The surface this nanobody covers on its target, a bacterial DUF427 domain-containing protein, is built from short stretches of strand, neighboring loops and the N-terminal segment. It mixes charged side chains with aromatic rings, prolines and exposed backbone. All structures and binding effects described here are computational predictions, not experimental measurements.

Target sequence: MTQGHTITIDKSGERVRVVRDGQILAESDRALVLRETGCPPRYYLPPEDVRLDLLAASDTHTHCPFKGTASYWSLPGAADLAWAYPDPKPGVAEIKDHLCFYDVEVF

Starting nanobody sequence: EVKLVESGGGLVQPGGSLRLSCAASGSISSFAYVGWYRQTPGKQRDLVADINIYGGTDYGDSVKGRFTISRDNTKNTVYLQMNSLKPEDTAVYYCYGYKDDPNIYWGQGTQVTVSS

Computed backbone of the complex, before any changes:
Amino acid sequence: MTQGHTITIDKSGERVRVVRDGQILAESDRALVLRETGCPPRYYLPPEDVRLDLLAASDTHTHCPFKGTASYWSLPGAADLAWAYPDPKPGVAEIKDHLCFYDVEVF
Amino acid sequence: EVKLVESGGGLVQPGGSLRLSCAASGSISSFAYVGWYRQTPGKQRDLVADINIYGGTDYGDSVKGRFTISRDNTKNTVYLQMNSLKPEDTAVYYCYGYKDDPNIYWGQGTQVTVSS
Repeated sequence: MTQGHTITIDKSGERVRVVRDGQILAESDRALVLRETGCPPRYYLPPEDVRLDLLAASDTHTHCPFKGTASYWSLPGAADLAWAYPDPKPGVAEIKDHLCFYDVEVF
Repeated sequence: EVKLVESGGGLVQPGGSLRLSCAASGSISSFAYVGWYRQTPGKQRDLVADINIYGGTDYGDSVKGRFTISRDNTKNTVYLQMNSLKPEDTAVYYCYGYKDDPNIYWGQGTQVTVSS
């Protein structure tokens, strides 16, 4: 997708925290904000700021023509709550291996 | 989860027309994009047409002026009117719906064959 679909990626400048059931899964001052035509913003976190030791890799994969193939992570009771693009399309290369969660707190 | 089912494919002579439909099992009114990609064996899927939530459309260069995309949110259906068909339009056509990152849905595909 090239025309009519706009993706921008910028450094957030905000503190982003992911909390579930009282547990901090991620917290970062280095989030990237991905903004997309018709979509809410998504916060992409460096993997070193994510408690990957608490998450289980999922067999789920989805194929986006704009960003590439997403890989997913789960918790018990929260399937596929996080995703990343390990081999993103060139236009979004900046988010490589960054993890995104559905629900984040932004400060 | 939204399921997408394509229909309207088939065999048509060069210069002919087909209308593809894509029925969704759930609401597509909030989807950022809905549309069509096509694929020939051994190649990646190429954009045919899509329409965003604001009504803006995009078309692949080879189909511009010949194909028209539309959506009917009350019927949860996406249409592709294909006119002036050429042999190079022969492909499997996939409906897609992009709700928001990372939520993308693909149909199973419908074959369109343009041959004399």

Residues are numbered sequentially along each chain, not by an antibody scheme. At the start, the binder's CDR3 lies against target residues that include E36, R42, H63 through K67, and W83. CDR1 and CDR2 reach the target's Q3, H5, T37, G38 and F66, while binder framework residues Y37 and W106 rest against target P65.

How does a candidate carrying Y98R+D100Y in CDR3 compare with the starting design?

It ranks far lower, so the starting design stays. Binder Y98 normally hydrogen-bonds to target E36 and K67, and binder D100 forms a salt bridge with target R42. The candidate cannot be placed reliably on the target, leaving its new contacts unknown, and the pair does not separate the effects of its mutations.

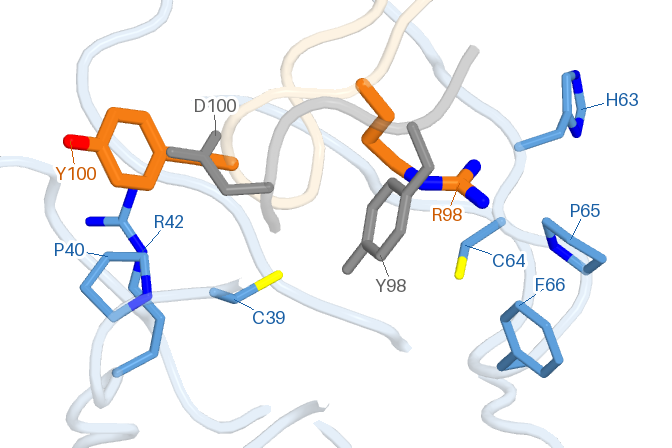
Y98R+D100Y is shown near target C39, P40, R42 and F66, with old side chains gray, new ones orange and target residues blue. These views use one predicted model apiece and draw its polar contacts as dashes; some don't hold up in repeat predictions, and the text doesn't count them.

What does D50Y+N52G do in CDR2?

It is predicted to be very damaging and is dropped. Binder D50 only grazes target F66, and binder N52 only grazes target G4, so the old contacts do not explain the loss. No trustworthy complex emerges. Adding a ring and a flexible glycine may disturb the loop itself.

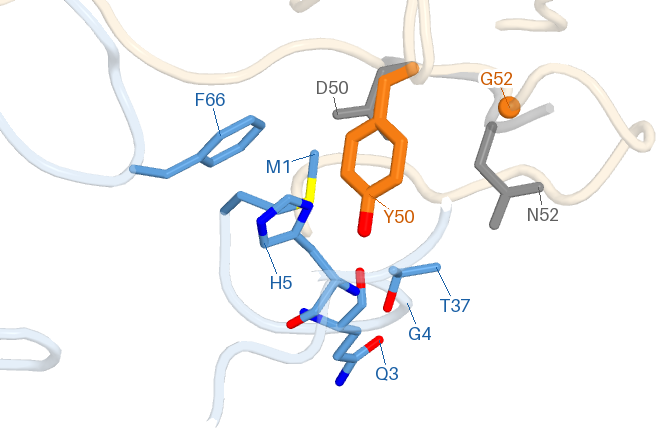
D50Y+N52G is laid onto the earlier design's pose, near target G4, H5 and F66.

How does I53R, also in CDR2, fare?

It is computed to be favorable and is carried forward in the best design so far. The isoleucine merely brushes target G38, whereas arginine hydrogen-bonds to that residue's backbone. A long hydrogen-bond donor plausibly suits this exposed stretch of loop. The gain comes even though binder A32 loses its packing with target G38, and binder Y54 with target T37.

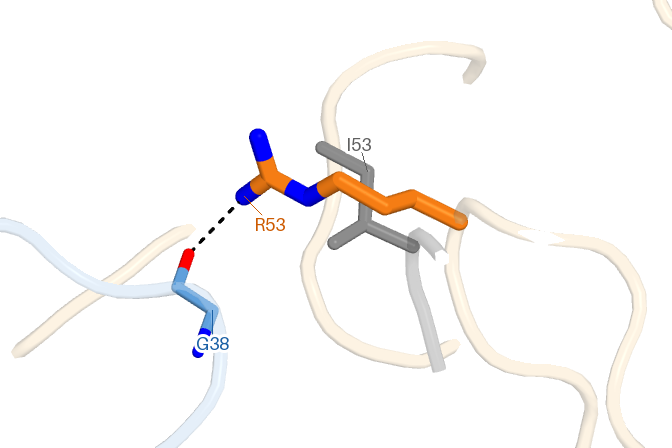
I53R is shown beside target G38.

With R53 in place, what is the effect of I104P in CDR3?

The candidate is a much poorer predicted binder. Binder I104 lies against target H63, C64 and P65, while the proline version has no dependable placement. Proline offers less reach and restricts the backbone, and either could upset this fit. I104 stays.

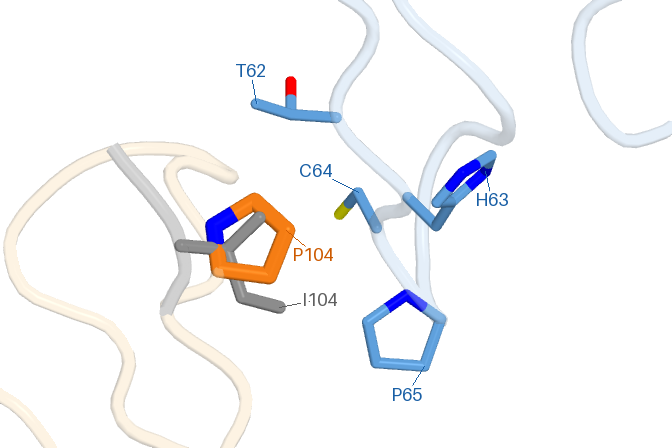
I104P is overlaid on the earlier design's pose, beside target H63, C64 and P65.

What happens with D101E in CDR3?

It is predicted to weaken binding greatly. Binder D101 forms a salt bridge with target K67, hydrogen-bonds to target Y44 and Y85, and nestles against target W83, while its backbone bonds to target R42. Glutamate keeps the charge, yet its contacts cannot be predicted with confidence. The site probably requires aspartate's short reach, and D101 is kept.

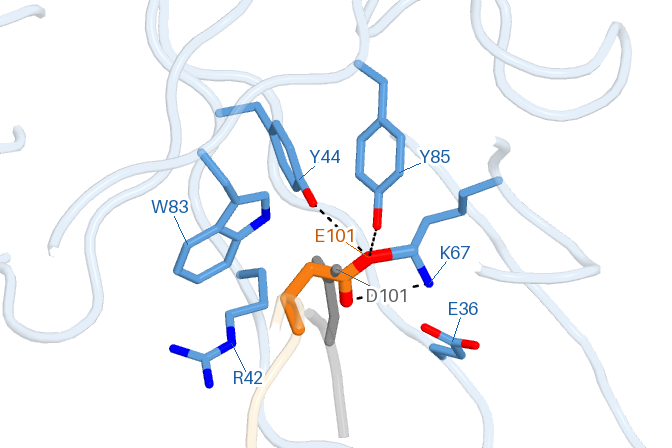
D101E is shown among target R42, Y44, K67, W83 and Y85.

Where does Y98Q+I104Y rank?

It ranks far below the best design so far and is set aside. Binder Y98 supplies hydrogen bonds and a ring lying against target E36, C39 and F66, and binder I104 covers target H63 through P65. The candidate removes one ring and adds another, with no reliable bound arrangement to show which change matters more.

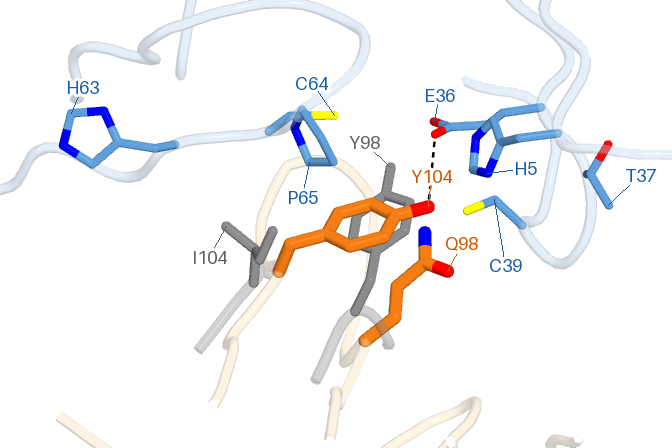
Y98Q+I104Y is shown with target E36, C39, H63, C64 and P65.

What about the neighboring mutations D100H+D101E?

They are computed to be highly unfavorable, and both aspartates stay. Histidine removes the negative charge that pairs with target R42, and glutamate lengthens the side chain that meets target K67. The new contacts are uncertain. Since D101E already does badly alone, this candidate says little about D100H.

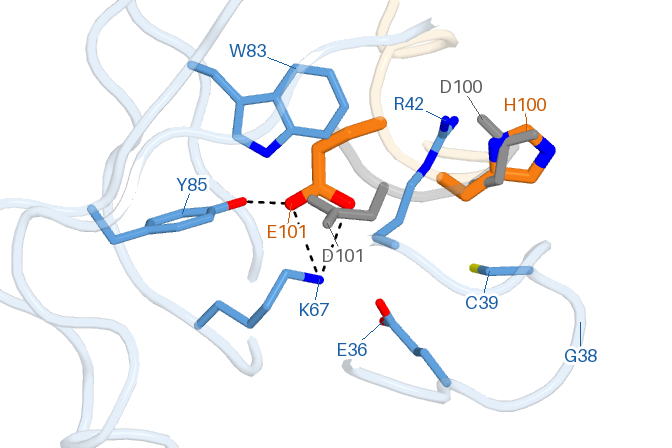
D100H+D101E is shown with target C39, R42, K67, W83 and Y85.

How does the design respond to A32H in CDR1?

It becomes a far poorer predicted binder, so alanine remains. In the best design so far, binder A32 sits at the edge of target T37, G38 and C39, making only light contact. The histidine version yields no convincing complex. One possibility is that there is too little room for a ring beside this loop.

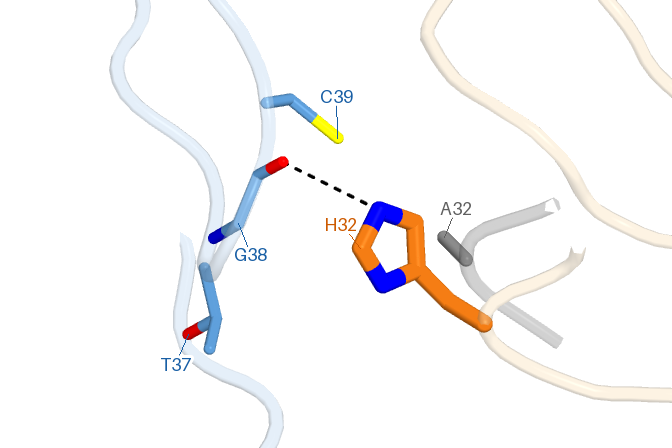
A32H is shown next to target T37, G38 and C39.

What does the charge reversal D101K do?

It is predicted to be severely damaging and is not adopted. Binder D101 lies near the like charge of target E36, but it also pairs with target K67 and touches target R42. Lysine's position cannot be established. Together with D101E, the result suggests that longer side chains fit poorly, with repulsion from the basic neighbors a possible added cost.

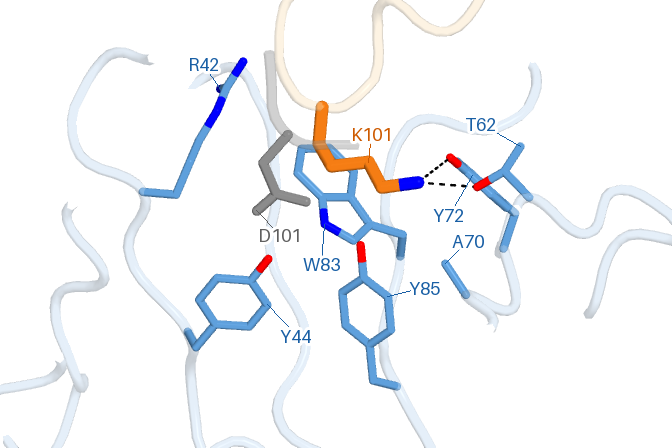
D101K is shown with target R42, Y44, Y72, W83 and Y85.

How does D100Y perform on its own?

It ranks far lower, and D100 is retained. The aspartate rests against target C39 and P40 and pairs with target R42. A bulky, neutral tyrosine cannot form that salt bridge, which is a likely cause, although the modelled complex is too uncertain to confirm it. D100Y therefore carries a large predicted cost even without Y98R.

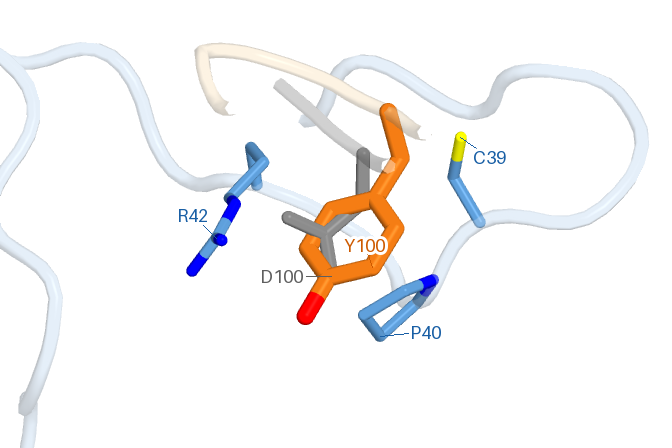
D100Y is shown beside target C39, P40 and R42.

What follows from A32G+Y33N in CDR1?

The pair is computed to be strongly unfavorable and is discarded. Binder G32 makes no lasting target contact, while N33, like the tyrosine, hydrogen-bonds to target H5 and touches target F66. Binder Y98 gains contact with target H5, but binder R53 loses its bond to target G38. A looser CDR1 might be responsible, though neither mutation is isolated.

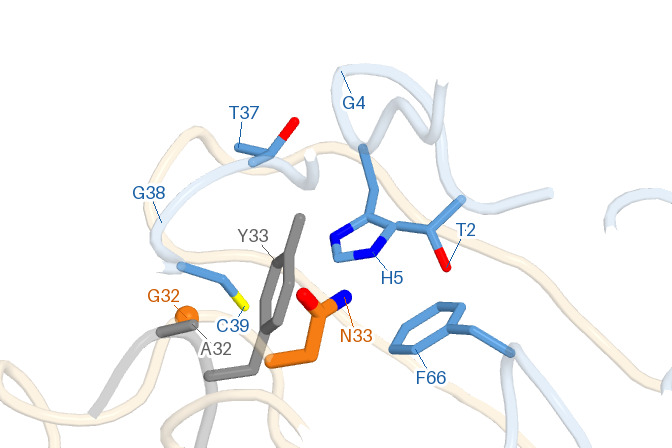
A32G+Y33N is shown with target H5, T37, G38 and F66.

What comes of Y98F, which removes a hydroxyl group?

It is predicted to weaken binding sharply. Phenylalanine still lies against target E36, C39 and F66 and also reaches target H5, but the hydrogen bonds to target E36 and K67 vanish. Binder Y33 also loses its packing with target F66, and binder R53 its bond to target G38. The ring alone appears insufficient beside these charged residues, so Y98 stays.

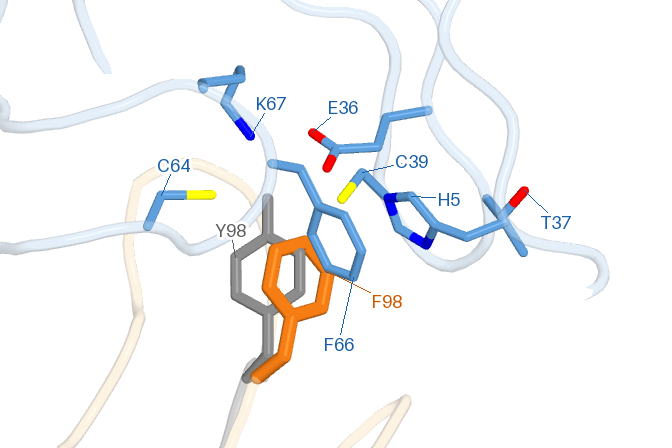
Y98F is shown among target H5, E36, C39, F66 and K67.

How does Y33L+D101Y compare with the best design so far?

It ranks much lower and is left behind. Leucine cannot reproduce the hydrogen bond from binder Y33 to target H5, and tyrosine cannot replace the salt bridge from binder D101 to target K67. No clear binding geometry is found. The other results at position 101 make D101Y a suspect, without clearing Y33L.

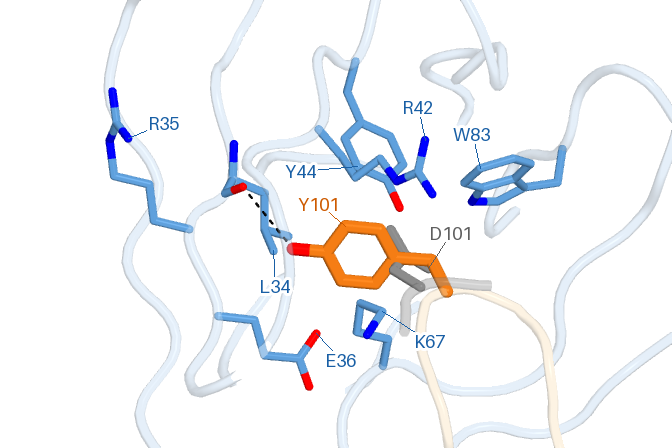
D101Y is shown with target E36, R42, Y44, K67 and W83.

What is the effect of D58G in CDR2?

It is predicted to be tolerated, ranking about the same, and the best design so far keeps D58. The aspartate hydrogen-bonds to the backbone of target Q3, whereas glycine has no persistent contact. This bond near the end of the target chain seems to contribute little.

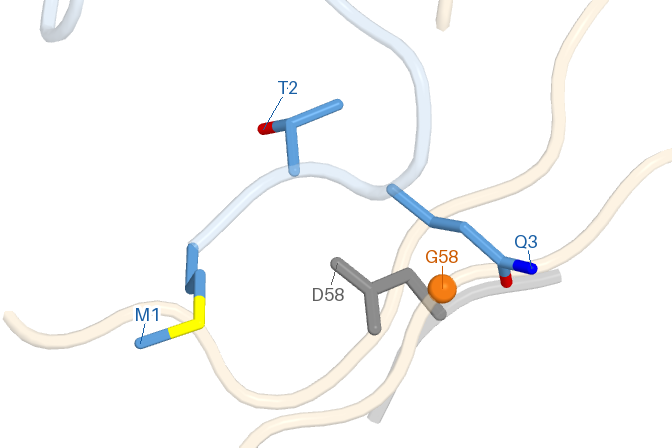
D58G is shown beside target M1, T2 and Q3.

How does Y33F+I104H fare?

It is a much poorer predicted binder and is not kept. Binder F33 touches target H5 but loses the hydrogen bond and the packing with target F66. Binder H104 retains target C64 while giving up H63 and P65. Elsewhere, binder Y96 gains target P65, binder D100 loses target P40, and binder D101 no longer sits close to target E36. Thinner packing may explain the drop, but the mutations' shares are unknown.

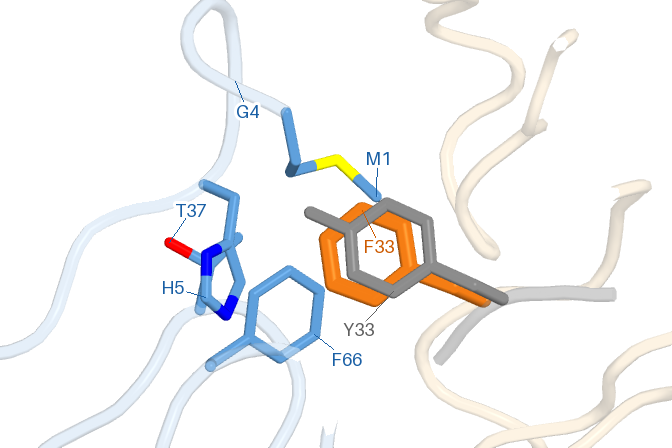
Y33F is shown near target G4, H5, T37 and F66.

What does Y33I+G56I do across CDR1 and CDR2?

It is predicted to strengthen binding, and both mutations are carried forward. Binder I33 keeps the contact with target F66 but gives up target H5. Binder I56 rests against target G4, where glycine made no stable contact. In addition, binder N52 hydrogen-bonds to the backbone of target G4, binder Y54 regains target T37 and binder Y96 meets target P65, although binder Y98 loses target C39. The added packing and backbone bond plausibly outweigh the losses, but neither mutation can be credited alone.

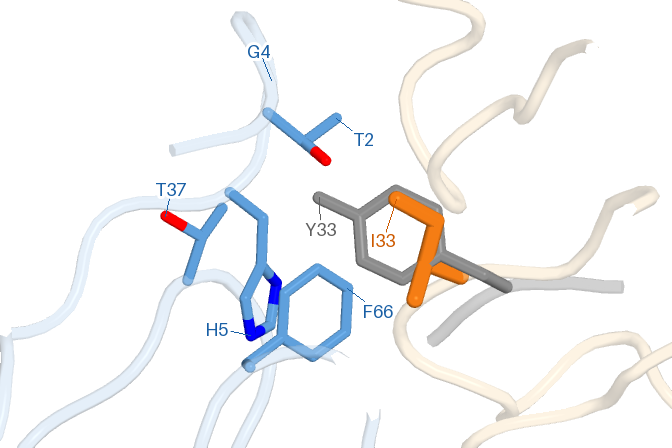
Y33I is shown near target T2, G4, H5 and F66.

The best design overall carries Y33I+I53R+G56I. It ranks far higher than the starting design, and its interface is predicted with confidence.

Final sequence: EVKLVESGGGLVQPGGSLRLSCAASGSISSFAIVGWYRQTPGKQRDLVADINRYGITDYGDSVKGRFTISRDNTKNTVYLQMNSLKPEDTAVYYCYGYKDDPNIYWGQGTQVTVSS

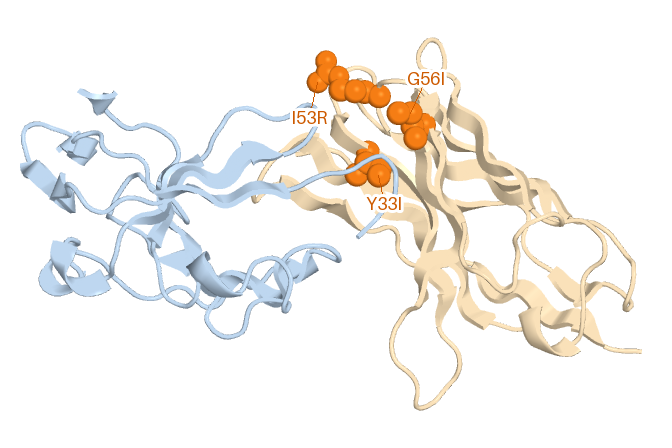
The whole final complex is shown with the target pale blue, the binder pale orange and the side chains of Y33I+I53R+G56I as orange spheres.

The predictions favor a binder whose CDR3 closely matches the target's charged and aromatic patch. That means tyrosine at 98, with its hydroxyl available to target E36 and K67, aspartate at 100 for target R42, and aspartate at 101 among target Y44, K67, W83 and Y85. Isoleucine is preferred at 104, against target H63 through P65, although only proline is tested there alone. Binder P102, N103 and W106 also contact the target, but their importance is untested.

The predicted gains lie in CDR1 and CDR2: arginine at 53 to reach the backbone of target G38, and isoleucines together at 33 and 56 against target F66 and G4. A hydrogen bond from position 33 to target H5 is dispensable in that combination, and position 58 tolerates losing its side chain. The predictions argue against lengthening or reversing the acid at 101, removing the hydroxyl at 98, placing tyrosine at 100, proline at 104 or histidine at 32, and combining D50Y with N52G. Around the CDR3 hydrogen-bond network, even chemically similar replacements can carry a large predicted cost.